# Side-chain recognition between a minibinder and an N-acetyltransferase domain

The target, from an N-acetyltransferase domain-containing protein: MITIKGDYELDDDRTRVDTDVVWDFMATEAYWARWRERSDVEAQLAAAWRIVGVYEKSSGRMVGYARAISDGVSLAYLADVFVLGSARGNGLGKALVHEMIENGSGAKMRWMLHTSDAHGLYAQFGFGAPDSTYLERPSQR

The starting 64-residue minibinder: GFTPAEQAELERLQEDDKEDIRAMEPGDPDGRGTEEEYEEYAERRMAEVLAEFIAKVAARRAAQ

Predicted starting complex, target first:
Amino acid sequence: MITIKGDYELDDDRTRVDTDVVWDFMATEAYWARWRERSDVEAQLAAAWRIVGVYEKSSGRMVGYARAISDGVSLAYLADVFVLGSARGNGLGKALVHEMIENGSGAKMRWMLHTSDAHGLYAQFGFGAPDSTYLERPSQR
Amino acid sequence: GFTPAEQAELERLQEDDKEDIRAMEPGDPDGRGTEEEYEEYAERRMAEVLAEFIAKVAARRAAQ
Repeated sequence: MITIKGDYELDDDRTRVDTDVVWDFMATEAYWARWRERSDVEAQLAAAWRIVGVYEKSSGRMVGYARAISDGVSLAYLADVFVLGSARGNGLGKALVHEMIENGSGAKMRWMLHTSDAHGLYAQFGFGAPDSTYLERPSQR
Repeated sequence: GFTPAEQAELERLQEDDKEDIRAMEPGDPDGRGTEEEYEEYAERRMAEVLAEFIAKVAARRAAQ
């Protein structure tokens, strides 16, 4: 499914994903992903329920990414959203979130995520703090 | 220094870059990087946008 945003297109066809672009961002820029090796990123791509890539229309170059973890039925976790620095300033981060959460078969599911600084952004998509029944066990890494 | 118009353009570019950085969502098993790591990344990007802008303004002024 393709959605046009200016000079870019968002596409959930995972055969278009440039694994080298994703790995390079995870290995060099993604401050949350320092522990991952390339094989971890490849395993995550293979296991993903949905991947939305952002591509320049003129070149086909991949410039953005979002990944979702889900069984496709009741809940999903939004992961690894990024826009390359060269493509920033075009509203692509928000477009990725919209495409993943509201535009597709996940639109009615429960969505979960973590964010350091974007609570206001995600509130626009209906996210709020979880209620008191939520529990989480920290990573044992 | 920058003219008022140049300063306004820089501030807009820095805010646009920040908006896309804010959308970035950690997806590891911990679900996030540290707040300090996020802040360091955001500071580095602000400096990079400034450096690119300085070069852009220098090129514009040379073409006048």

The binder's first helix lies against the target's Arg88–Gly93 stretch and sets its own Met24 among target Phe25, Trp32, Val81 and Phe82. The following loop reaches target His114 and Arg141, and the second helix covers target Tyr31. Every structure here is modelled, and every verdict on binding is a prediction drawn from that modelled interface, not a measurement. Each design modifies the best so far, called the incumbent.

## 1. A23E/Y38E

Binder Ala23 rests on target Gly93 and hydrogen-bonds through its backbone to target Tyr122, while binder Tyr38 contacts target Tyr31 and Asp117. The design underperforms the start in silico. No reliable pose emerges, so neither replacement can be singled out.

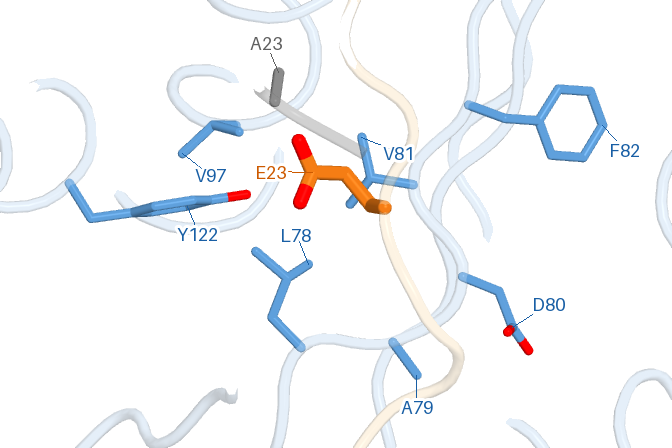
A23E laid onto the earlier pose near target Val81 and Tyr122, with the old side chain gray, the new orange and the target blue. These views use one predicted model apiece and draw its polar contacts as dashes; the text goes by what most predictions agree on, which may be fewer bonds.

## 2. D20N/R22E

Binder Asp20 hydrogen-bonds to the backbone of target Gly89 and Gly93, and binder Arg22 forms a salt bridge with target Asp117. Predicted affinity increases, making this the incumbent.

Asn20 keeps the Gly93 bond, while Glu22, despite the like charge of Asp117, bonds to target Leu121's backbone. Binder Asp16 gains bonds to the backbone of target Gly89 and Gly91. The helix may sit better, though either replacement could be responsible.

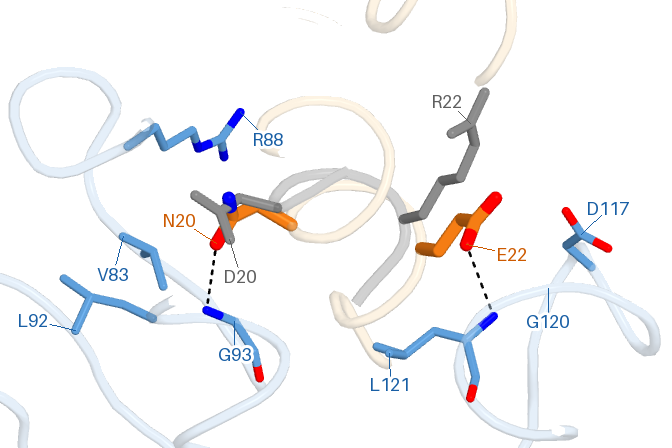
D20N/R22E with target Val83, Gly93, Asp117 and Leu121.

## 3. E22R/P26L

Binder Glu22 bonds to target Leu121, and binder Pro26 only grazes target Ala79, Asp80 and His114. Computed binding holds about level, and the incumbent stays. Arg22 meets target Asp117, while Leu26 touches target Trp32 and makes a backbone bond with His114. Contacts lost elsewhere may offset these gains.

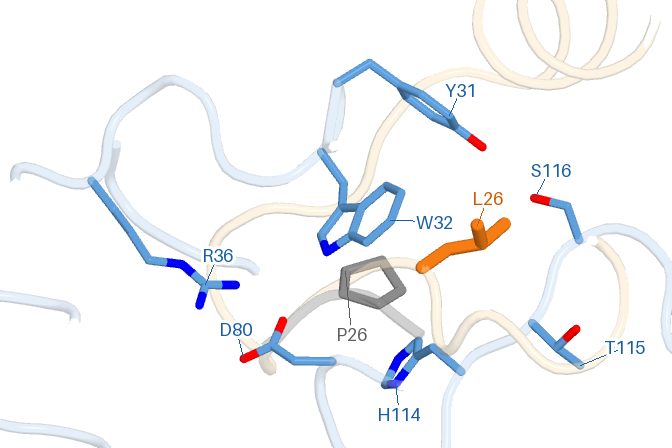
P26L beside target Trp32, Asp80 and His114.

## 4. D16L

Binder Asp16 hydrogen-bonds to the backbone of target Gly89 and Gly91. With leucine, the modelled interaction gets much weaker. The pose is uncertain, but a likely reason is that leucine cannot accept hydrogen bonds from this loop's backbone amides.

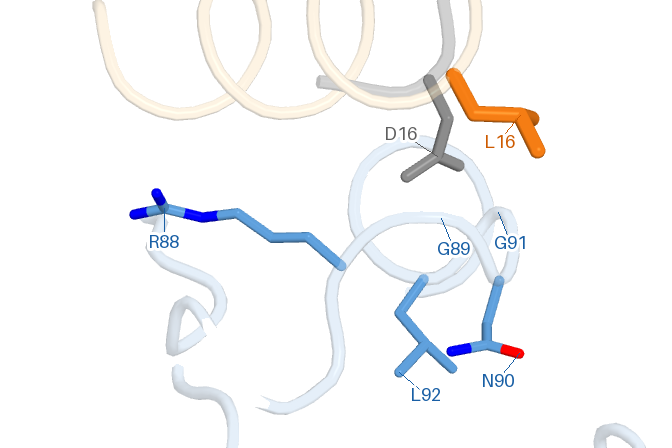
D16L at the target's Arg88–Leu92 segment.

## 5. D16L/Y41R

The replacement of loop-binding Asp16 is paired with one at binder Tyr41, which touches target Tyr31 and bonds to target Arg88. The design comes out far behind in the prediction, without a dependable pose. Since D16L alone is very costly, little can be inferred about Arg41.

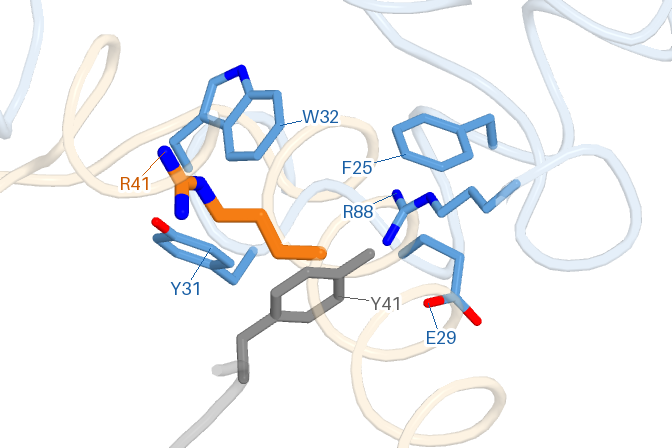
Y41R laid onto the earlier pose near target Glu29, Tyr31 and Arg88.

## 6. E25A

Binder Glu25 touches and hydrogen-bonds to target Thr115. Computed binding goes up sharply, and the replacement is carried forward. Ala25 nestles against target Leu78 and Val81, with a backbone-to-backbone bond to target Asp80. In this setting, a small side chain may let the helix end settle closer.

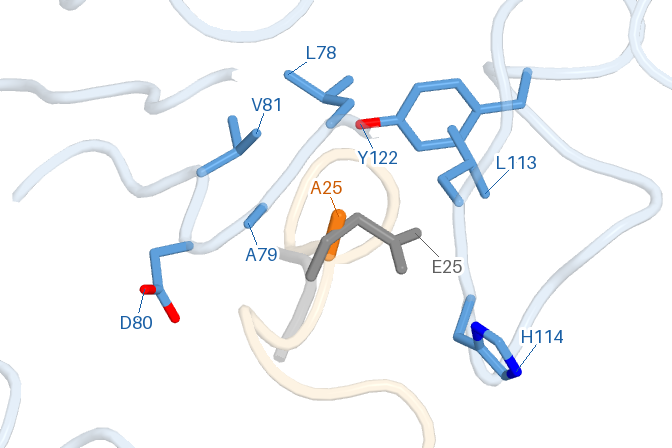
E25A among target Leu78, Asp80 and Val81.

## 7. D17E

Binder Asp17 forms a salt bridge with target Arg88. Glutamate outperforms it in silico and joins the incumbent. The bridge persists, and another appears between binder Arg44 and target Glu29. The extra methylene plausibly lets the acid reach Arg88 more comfortably.

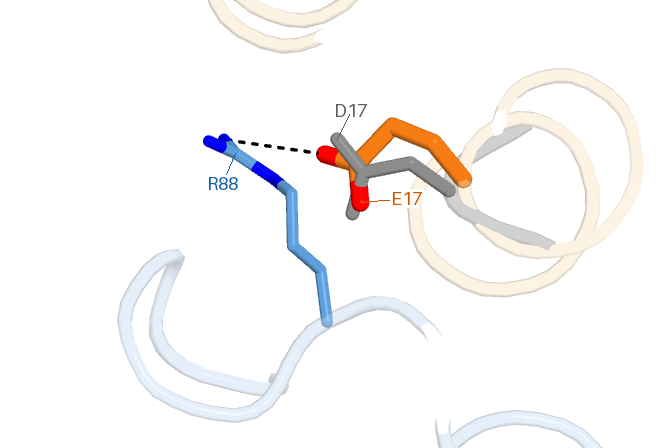
D17E facing target Arg88.

## 8. A23E

Binder Ala23, lying against target Gly93, is now replaced alone. Predicted affinity decreases steeply. Glu23 additionally touches target Val81, Val97, Leu121 and Tyr122, and burying a charge among these largely nonpolar residues probably costs more than the contacts return.

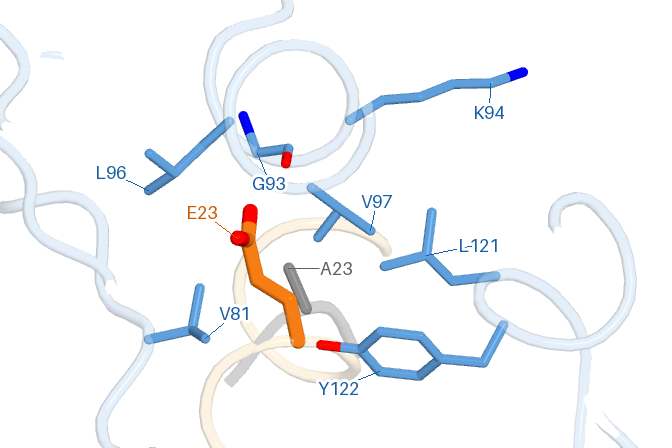
A23E among target Val81, Gly93, Val97 and Leu121.

## 9. A23W

The same alanine, beside target Gly93 and Tyr122, becomes tryptophan. This design underperforms by a wide margin in silico. The ring also reaches target Lys94, Val97, Leu121 and Phe125, but binder Glu22 loses its bond to Leu121. Even hydrophobic bulk seems to disturb the helix's seating here.

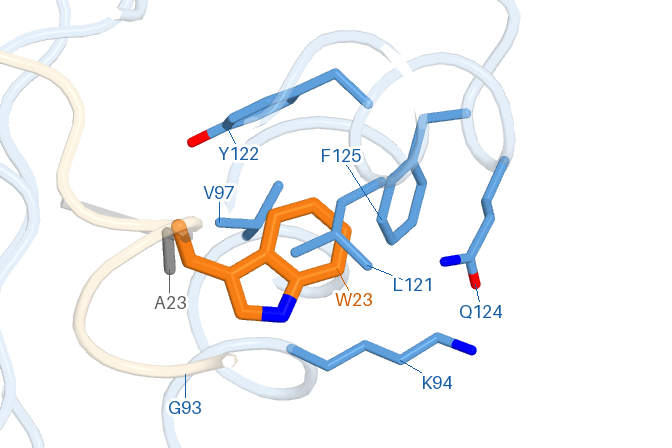
A23W among target Lys94, Val97, Leu121 and Phe125.

## 10. E17D/R32F

Binder Glu17 pairs with target Arg88, whereas binder Arg32 merely brushes target Trp32. Computed binding goes down. Asp17 keeps the salt bridge and Phe32 meets target His114, but binder Arg44 loses its bridge to target Glu29. Reversing design 7 could account for the decline, leaving the effect of Phe32 unresolved.

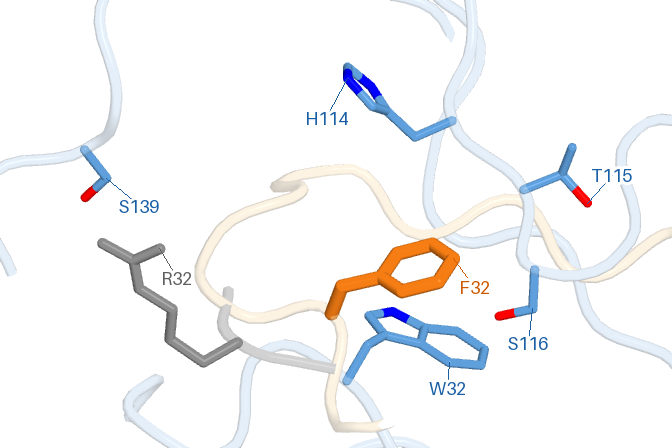
R32F near target Trp32 and His114.

## 11. E17Y/R32Y

Tyrosines replace binder Glu17, the partner of target Arg88, and the lightly engaged binder Arg32. The modelled interaction gets far weaker. Tyr17 touches Arg88 without a salt bridge, and Tyr32 lies on target His114. The missing charge pair is a plausible cause, although the two replacements are not separated.

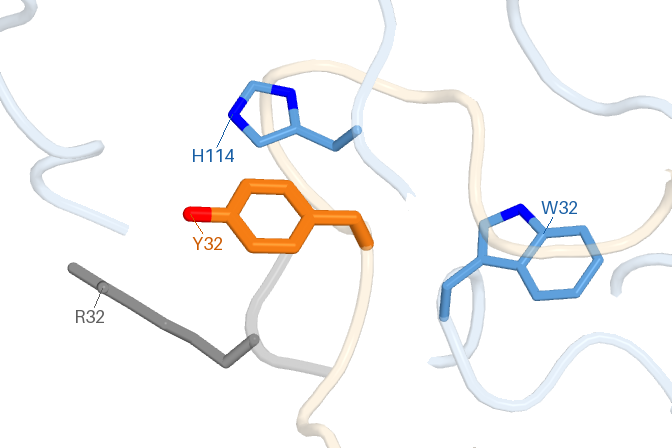
R32Y near target Trp32 and His114, with the old binder laid onto the new pose.

## 12. E48A

Binder Glu48 makes another salt bridge to target Arg88. The prediction is essentially unchanged, so the incumbent remains. Ala48 scarcely reaches the arginine, suggesting that this bridge is dispensable while binder Glu17 and Glu52 supply others.

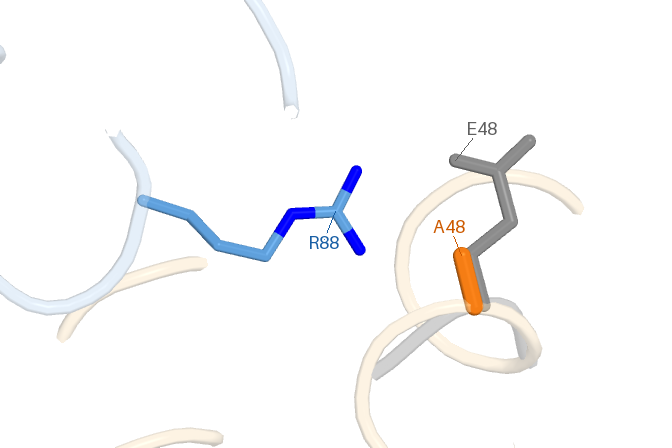
E48A beside target Arg88.

## 13. E17M/E52D

Binder Glu17 and Glu52 both form salt bridges with target Arg88. The design comes out behind in the prediction. Asp52 preserves its bridge, while Met17 offers only packing. This again points to the charge at position 17, without isolating it.

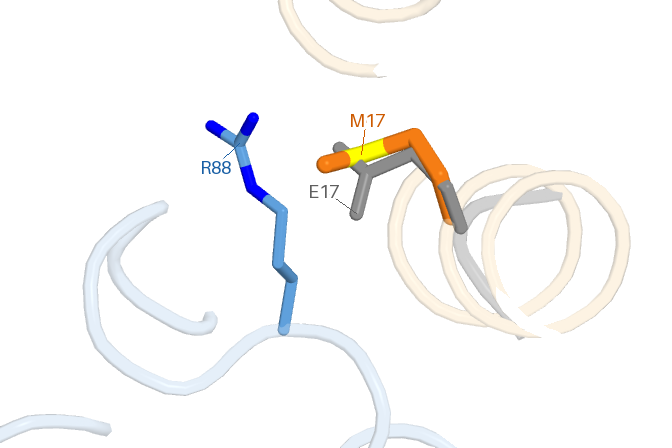
E17M against target Arg88.

## 14. R12Y

Binder Arg12 hydrogen-bonds to target Gly89's backbone. Predicted affinity stays about the same, and the replacement is not kept. Tyr12 only skims target Gly89 and Gly91, so the lost bond appears to contribute little.

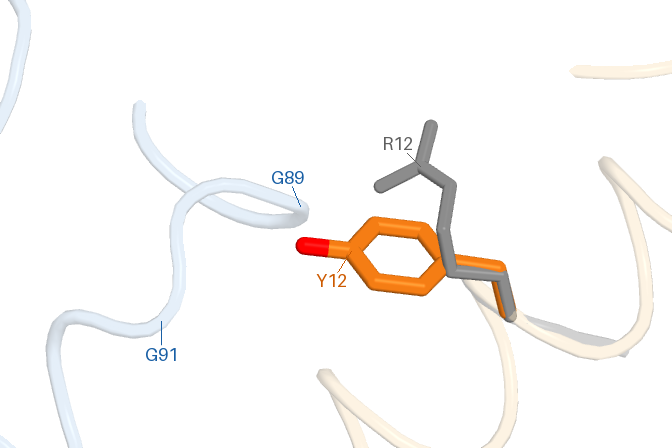
R12Y near target Gly89 and Gly91.

## 15. A25E/Y38F

Binder Ala25 has a backbone bond to target Asp80 and touches target Tyr122; binder Tyr38 rests on target Tyr31 and Ser116. The pair comes out ahead in the prediction and becomes the incumbent.

Glu25 hydrogen-bonds to target Thr115 and Ser116, binder Gly27 takes over the Asp80 bond, and Phe38 keeps only Tyr31. Alanine was strongly preferred in design 6, so context seems to matter. Removing the tyrosine hydroxyl may free Ser116 for glutamate, but Y38F is never tried alone.

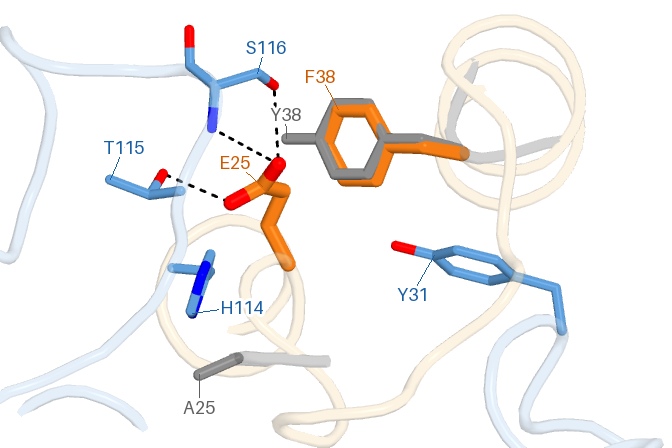
A25E/Y38F with target Tyr31, Thr115 and Ser116, with the old binder laid onto the new pose.

## 16. R32M

Binder Arg32 has only a glancing contact with target Trp32. Predicted affinity decreases with methionine. Met32 makes a backbone bond to Trp32, but binder Met24 loses that tryptophan and binder Asp16 loses a bond to target Asn90. The cost may therefore be indirect.

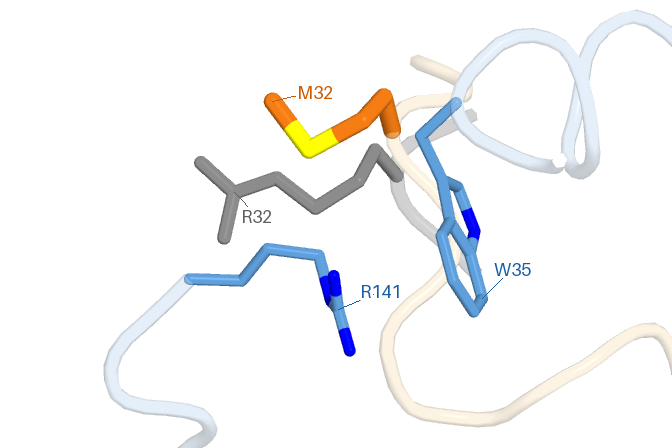
R32M with target Trp35 and Arg141.

## 17. P29H

Binder Pro29 sits against target Tyr77. The modelled interaction gets weaker. His29 retains that contact, but the bond from binder Gly27 to target Asp80 disappears, as does binder Met24's contact with target Trp32. Proline's rigidity probably helps shape the loop.

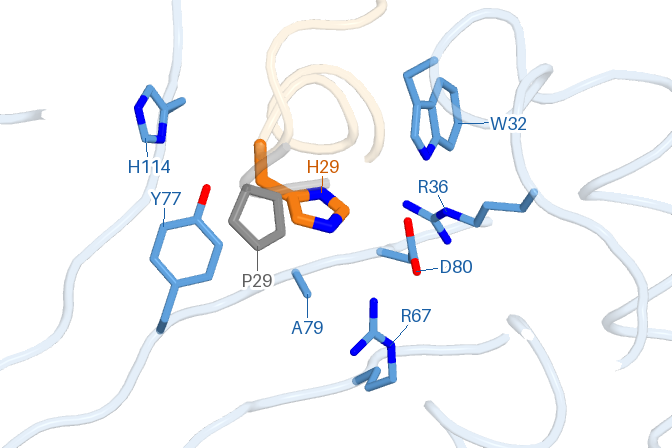
P29H near target Trp32, Tyr77 and Asp80.

## 18. E19W

Binder Glu19 lies along target Lys94. Computed binding goes down markedly. Trp19 adds contacts with target Leu121 and Gln124, while the binder loop loses contacts with target Asp80 and Tyr77. That shift, or the removal of an acid beside a lysine, may explain the drop.

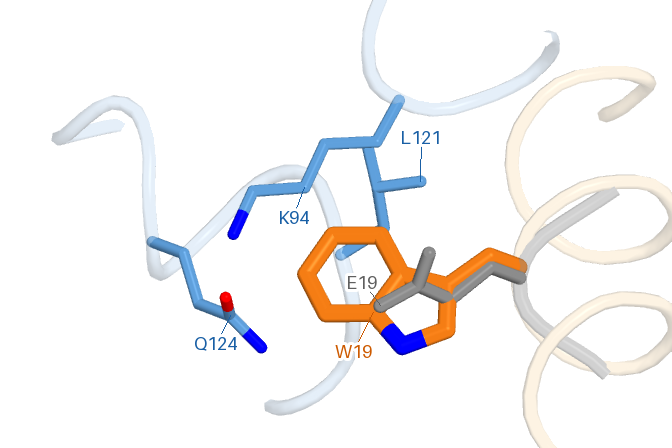
E19W beside target Lys94, Leu121 and Gln124.

## What the target favors

The overall best is design 15, which carries D17E/D20N/R22E/Y38F and far outperforms the start in silico.

Its sequence: GFTPAEQAELERLQEDEKENIEAMEPGDPDGRGTEEEFEEYAERRMAEVLAEFIAKVAARRAAQ

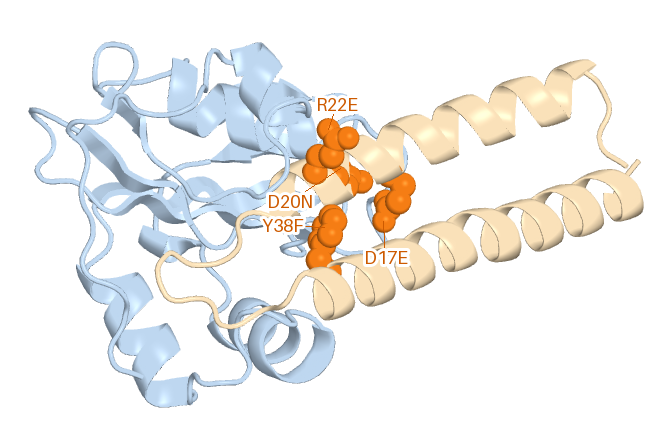
The final complex, with the target pale blue, the binder pale orange and side chains that differ from the start as orange spheres.

The predictions favor a first helix with aspartate at binder position 16 for the target's Gly89–Gly91 backbone, glutamate at 17 for target Arg88, glutamate at 19 beside target Lys94, and a small alanine at 23. Binder Asn20 and Glu22 are supported as a pair. Binder Met24, never varied, supplies hydrophobic contact with target Trp32, Val81 and Phe82.

Binder position 25 depends on its surroundings: alanine is favored in a design carrying Tyr38, and glutamate does well together with Phe38. The binder loop fares best with Pro29 and Arg32 retained, whereas positions 12 and 48 tolerate the replacements tried.

The predictions argue against charge or bulk at 23, tryptophan at 19, and trading the acids at 16 or 17 for greasy side chains. At this site, touching more of the target does not by itself raise predicted affinity.